A nanobody against a halobacterial HTH domain

The surface this nanobody covers is mostly helical, a patch where acidic side chains lie beside small and branched hydrophobic ones. It belongs to our target, an HTH (helix-turn-helix) domain protein from Halobacteria.

The target sequence is: MSELTRETEREILEILIAESPLGVMEIAKTAERHPITVDQTCARLHEKGYIHSRGRGRYEVTENGVRQI

The starting nanobody is: QVQLVESGGGLVQAGDSLRLSCAASGRTSGRILSGWFRQALGKEREFVAVITSLIGLTYYTDSVKGRFTISRDNAKNTVYLQMNSLKPEDTAVYYCARLGPRGRLRSVTPSTADYWGQGTQVTVSS

Residues are numbered sequentially along each chain, without an antibody numbering scheme. Every structure and outcome here comes from a model, so treat them as plausible predictions that no measurement has checked.

At the start, the binder's CDR2 gathers around target Glu14, hydrogen bonding to it from positions 52 to 55. In CDR1, Ile32 rests against target Glu14, Ile17 and Ile69, while CDR3 meets target Ile17, Ala18 and Glu19. Each variant makes substitutions in the best binder so far, the incumbent, and is compared with it.

Now, when it comes to Ser53Phe, in CDR2, predicted binding to the target gets better. Serine bonds to target Glu14 through both backbone and side chain, and phenylalanine keeps only the backbone bond. Elsewhere, binder Gly30 gains a backbone hydrogen bond with target Ile69. The hydroxyl seems dispensable, and since the ring finds no contact of its own, the benefit may be indirect. This becomes the incumbent.

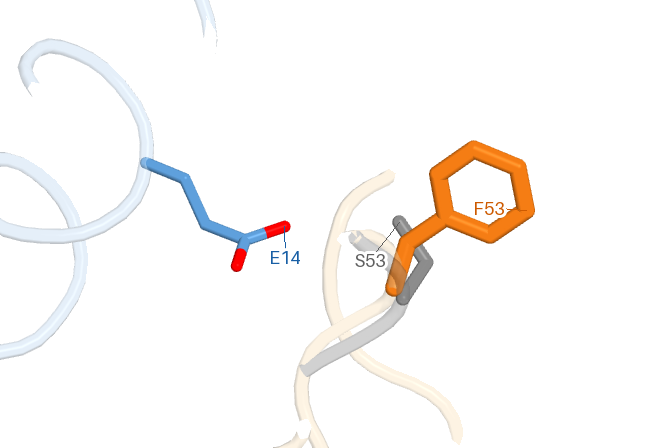
Ser53Phe beside target Glu14, with the old side chain in gray, the new in orange and target residues in blue. These views use one predicted model apiece and draw its polar contacts as dashes; the text counts only contacts that most of the models share.

Per the model, Ile55Val + Thr109Arg probably does little to affinity. Valine in CDR2 preserves isoleucine's contacts with target Glu11 and Ile15, along with the backbone bond to Glu14. Position 109, in CDR3, has no lasting contact with either side chain. The incumbent stays.

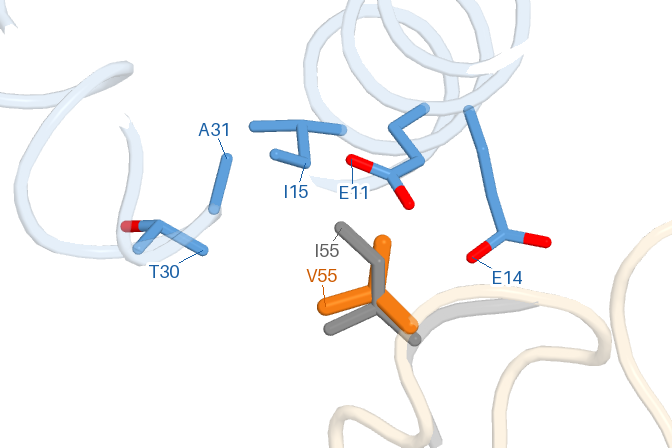
Ile55Val among target Glu11, Glu14, Ile15, Thr30 and Ala31.

In this model, Leu54Ile appears to leave the binder better at binding the target. This CDR2 residue still lies against target Arg10 and Glu14 and keeps its backbone bond to Glu14, but now reaches Glu11 too. Branching nearer the backbone may fit the hydrocarbon stems of these charged residues more closely. We carry it forward.

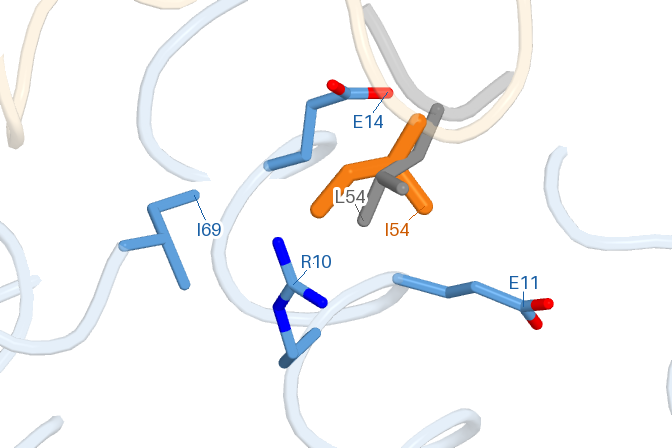
Leu54Ile with target Arg10, Glu11, Glu14 and Ile69.

Predicted affinity after Gly30Asp + Leu57Ile: sharply reduced. Binder Gly30, in CDR1, by now only grazes target Val66 and Ile69, and aspartate loses even that. Ile57, in CDR2, keeps the contact with target Thr30 and adds Ile15. Binder Pro101 gains contact with target Val66, and binder Arg102 a salt bridge with target Glu63, but binder Ile32 leaves Glu14. Those gains apparently fail to compensate, though we cannot say which substitution does the damage. Both are dropped.

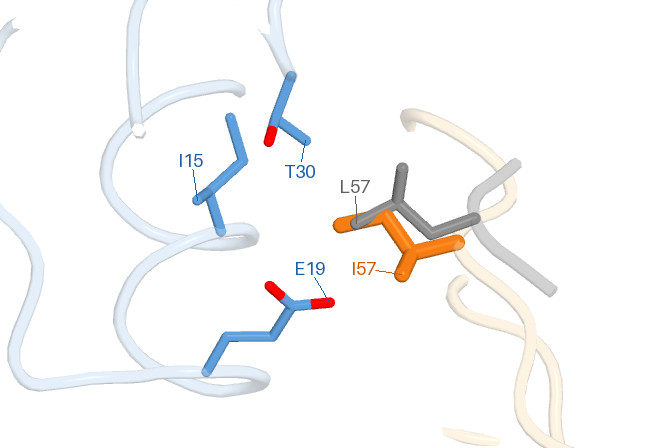
Leu57Ile near target Ile15, Glu19 and Thr30.

When it comes to Gly103Leu, in CDR3, predicted binding gets much worse. Glycine just brushes target Ile17, and with leucine the model cannot place the binder reliably. Perhaps there is no room for a side chain, or the loop needs a bend that glycine makes easily. We keep glycine.

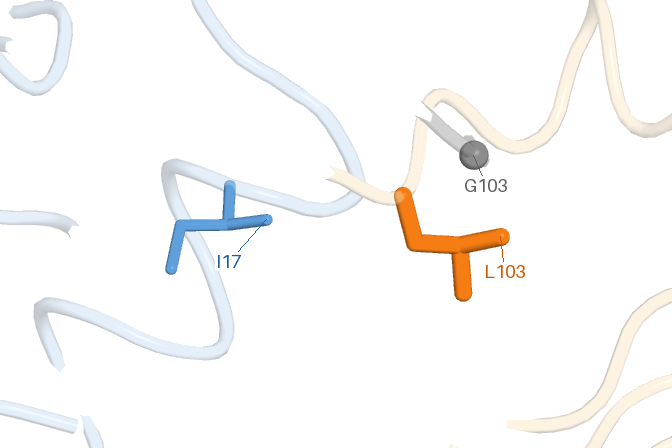
Gly103Leu next to target Ile17.

Per the model, Gly30Asp + Ile32Tyr probably lowers affinity a great deal. These CDR1 changes replace a glycine at the edge of target Val66 and Ile69 and an isoleucine nestled against Glu14, Ile17 and Ile69. No dependable binding arrangement emerges. Aspartate adds charge near hydrophobic residues and tyrosine adds bulk, so either could be responsible. Neither is kept.

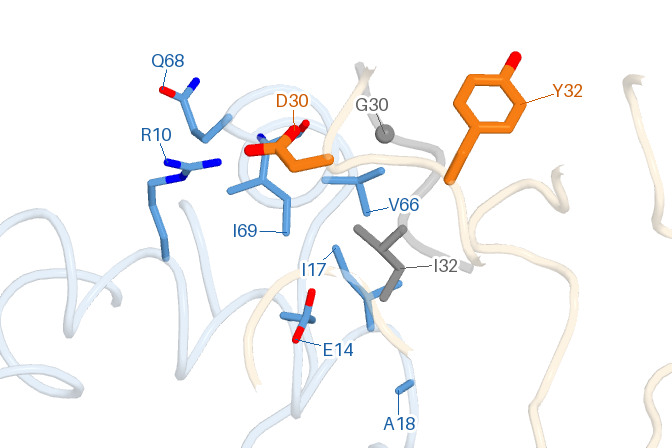
Ile32Tyr and Gly30Asp laid onto the earlier design's pose, with target Arg10, Glu14, Ile17, Ala18, Val66, Gln68 and Ile69.

In this model, Ser111Gly appears to leave the binder no better or worse at binding. Neither residue at this CDR3 position makes lasting contact with the target, which would explain the indifference. Serine remains.

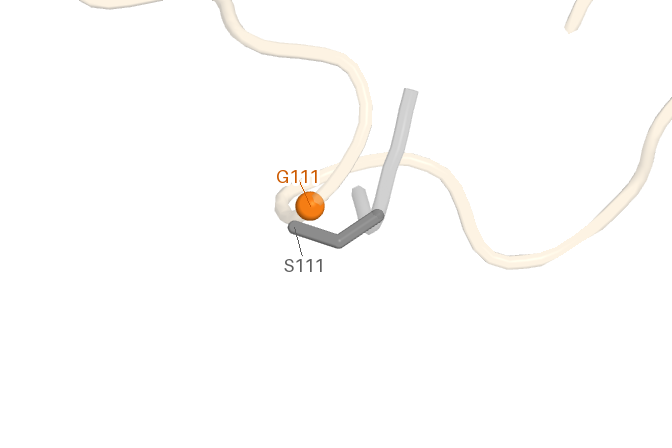
Ser111Gly, with no target residue close enough to be drawn.

Expected affinity after Leu105Tyr: greatly reduced. This CDR3 leucine bonds backbone to backbone with target Ala18 and leans on Glu19. With tyrosine, the binder's placement becomes uncertain. A large, rigid ring may be hard to accommodate where the two backbones come so close. Leucine stays.

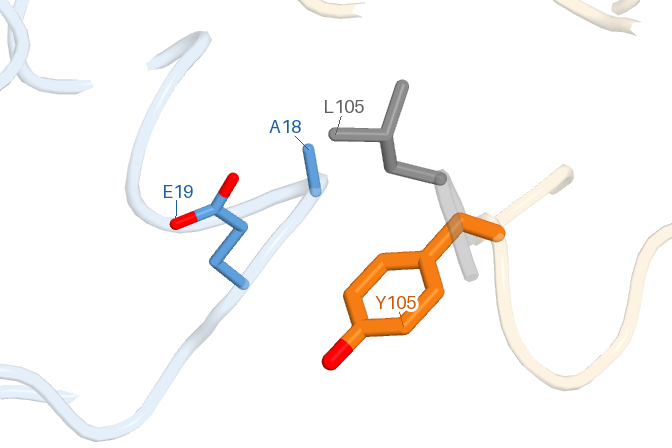
Leu105Tyr beside target Ala18 and Glu19.

As for Ile32Phe, predicted binding gets far worse. The isoleucine's seat against target Glu14, Ile17 and Ile69 gives way to no trustworthy arrangement. Phenylalanine is hydrophobic too, so its size or flat shape is the likelier problem. The incumbent holds.

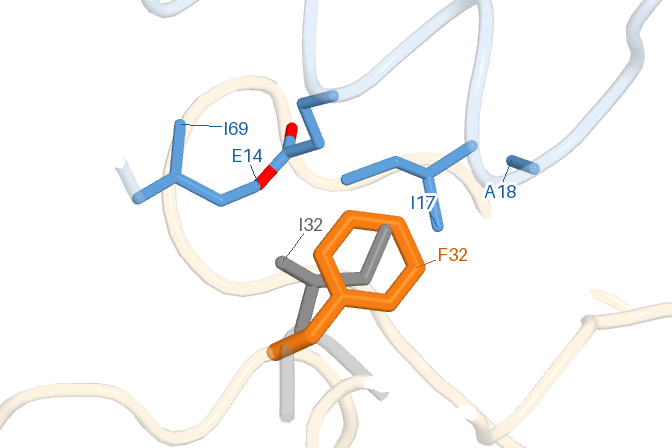
Ile32Phe with target Glu14, Ile17, Ala18 and Ile69.

Per the model, Ile32Met probably lowers affinity steeply. The same CDR1 contacts are at stake, and again the model cannot settle the binder on the target. Methionine is flexible, but longer and unbranched, which suggests that this spot prefers a compact, branched residue. It is set aside.

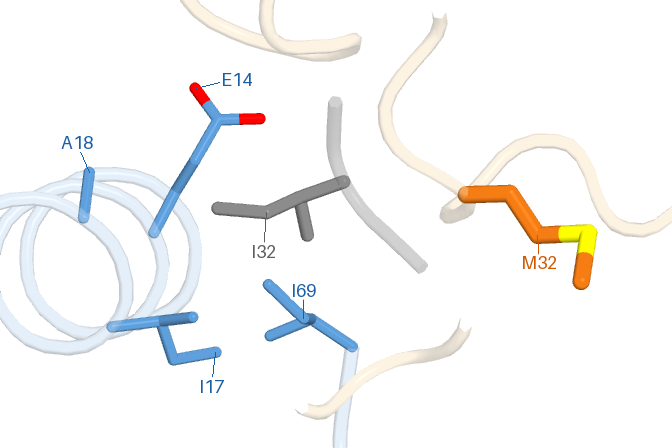
Ile32Met with target Glu14, Ile17, Ala18 and Ile69.

In this model, Ile32Val + Ile55Val appears to leave the binder better at binding. Val32 still meets target Glu14, Ile17 and Ile69, and Val55 keeps Glu11, Ile15 and its backbone bond to Glu14. Each keeps isoleucine's branching with one carbon fewer, which may ease a tight fit, but the unchanged contacts do not explain the gain. The pair shares the credit and becomes the incumbent.

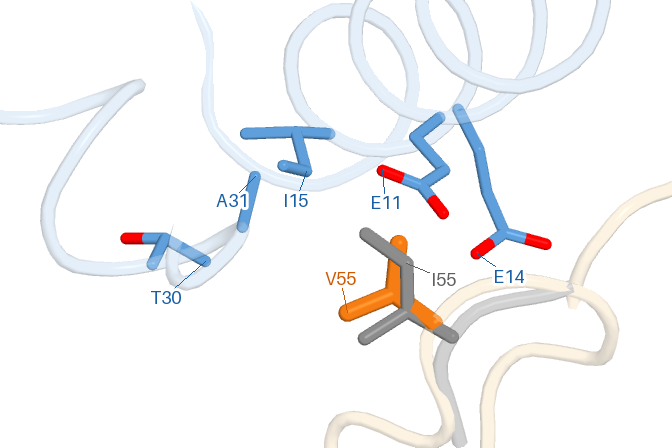
Ile55Val with target Glu11, Glu14, Ile15, Thr30 and Ala31.

Predicted affinity after Thr109Arg alone: essentially unchanged. Arginine might seem a good match for an acidic target, but like threonine it finds no steady partner from this part of CDR3. We keep threonine.

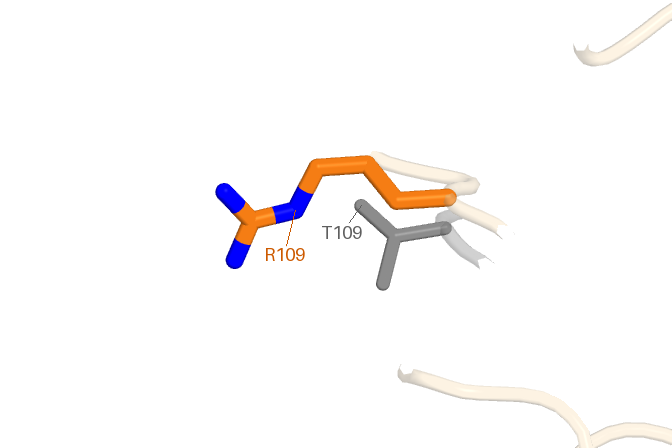
Thr109Arg, with no target residue near enough to be shown.

When it comes to Gly30Phe + Arg104Asn, predicted binding gets much worse. Phenylalanine loses glycine's faint contact with target Val66 and Ile69. In CDR3, Arg104 hydrogen bonds to the backbone of target Ile17, whereas the shorter asparagine only skims Ile17 and Ala18. Binder Ile54 gains target Ile69, but Val32 loses Glu14 and Leu105 loses Glu19. The interface seems to shift, and either substitution could be the cause. Both are discarded.

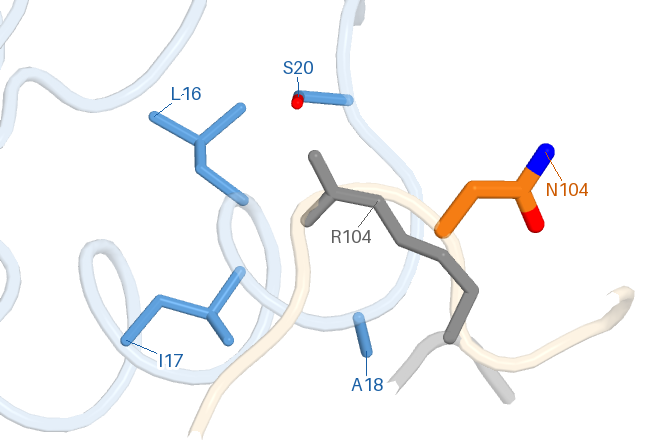
Arg104Asn near target Leu16, Ile17, Ala18 and Ser20.

Per the model, Pro101Val probably lowers affinity. This CDR3 proline lightly touches target Ile17 and Val66, while valine sits more firmly against Val66. That contact does not explain the decline, but proline's ring may help hold the loop in shape. Proline stays.

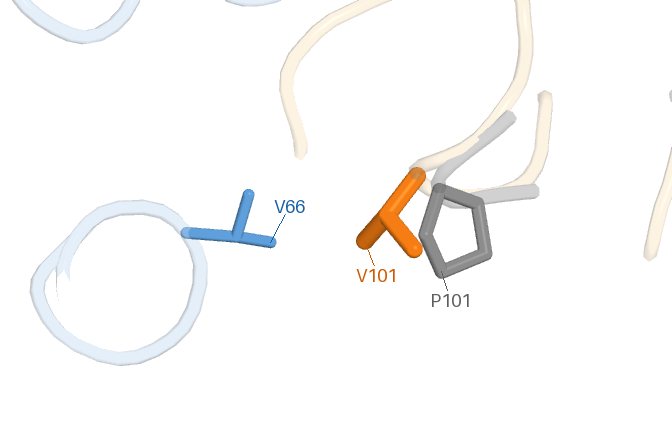
Pro101Val beside target Val66.

In this model, Arg104Glu + Leu105Ile appears to leave the binder far worse at binding. These residues normally bond to the backbones of target Ile17 and Ala18, and the variant has no reliable placement. Glutamate cannot donate arginine's hydrogen bond and brings negative charge near target Glu19, while isoleucine moves a branch toward the backbone. Either could matter, and neither is kept.

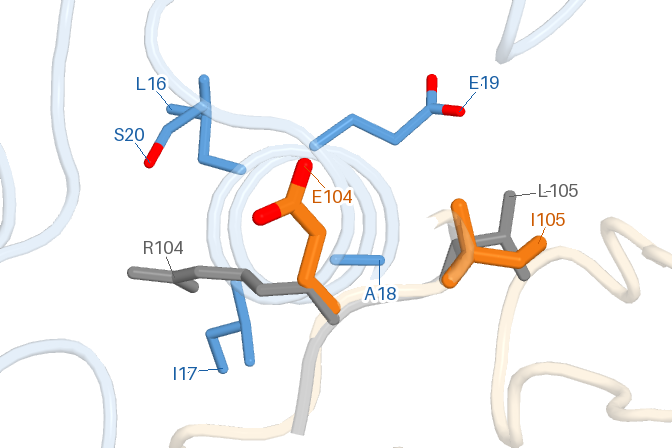
Arg104Glu and Leu105Ile laid onto the earlier design's pose, with target Leu16, Ile17, Ala18, Glu19 and Ser20.

Expected affinity after Val55Ala + Leu105Tyr: sharply reduced. Alanine trims the side chain lying against target Glu11 and Ile15, tyrosine replaces the leucine at Ala18 and Glu19, and no convincing complex results. Leu105Tyr alone already had this effect, so we learn little about alanine. The incumbent stands.

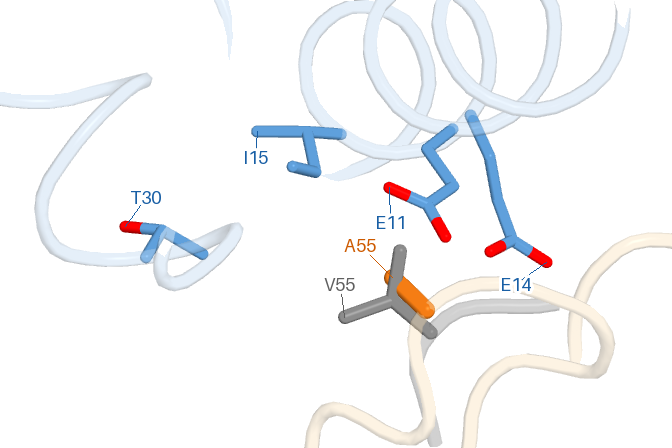
Val55Ala with target Glu11, Glu14, Ile15 and Thr30.

Now, when it comes to Phe53Leu + Arg104Lys, predicted binding gets better. Leu53 keeps the backbone bond to target Glu14. Lys104 keeps arginine's bond to the Ile17 backbone and adds one to target Ser20. Binder Ile54 also gains target Ile69, while Val32 lets go of Ile17. Lysine's long, positively charged side chain plausibly suits these oxygen partners, but its effect cannot be separated from leucine's. Both are carried forward.

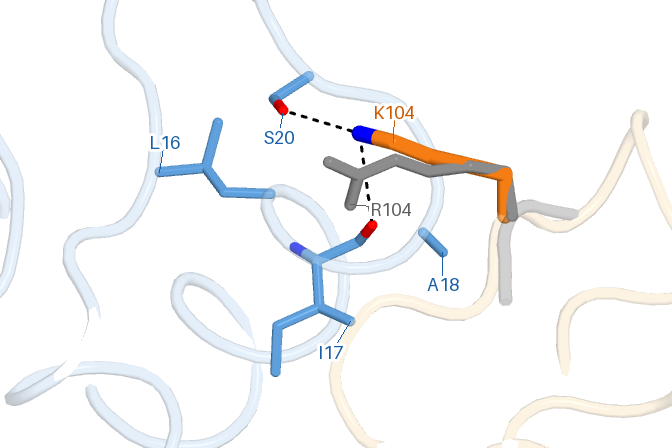
Arg104Lys with target Leu16, Ile17, Ala18 and Ser20.

That variant is the best overall. It carries Ile32Val + Ser53Leu + Leu54Ile + Ile55Val + Arg104Lys, and is predicted to bind far better than the starting nanobody, with a confidently modelled interface.

Its sequence is: QVQLVESGGGLVQAGDSLRLSCAASGRTSGRVLSGWFRQALGKEREFVAVITLIVGLTYYTDSVKGRFTISRDNAKNTVYLQMNSLKPEDTAVYYCARLGPRGKLRSVTPSTADYWGQGTQVTVSS

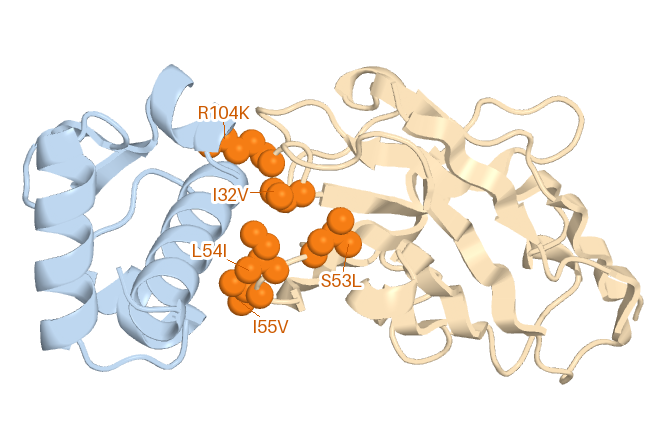
The final complex, with the target in pale blue, the binder in pale orange and the side chains that differ from the start as orange spheres.

So what does this target want? The predictions favor a CDR2 that surrounds target Glu14 with hydrogen bonds, from Thr52 and the backbone of positions 53 to 55. Position 53 accepts a hydrophobic side chain, position 54 prefers isoleucine to leucine, and valine or isoleucine at 55 covers target Glu11 and Ile15. Leu57 rests on target Thr30. In CDR1, they favor a compact, branched residue at 32, and glycine at 30, whose backbone bonds to target Ile69 in the final design.

In CDR3, they favor keeping Pro101 and Gly103, a long, positive hydrogen bond donor at 104, and leucine at 105 against target Ala18 and Glu19. Arg102 leans on target Val66 and Arg106 forms a salt bridge with Glu19, though neither was varied. The changes tried at 109 and 111 make little difference. The predictions argue against aromatic or long side chains at 32, bulk at 103 and tyrosine at 105. Less certainly, since these came only in pairs, they also discourage replacing Gly30 or putting a short or acidic residue at 104.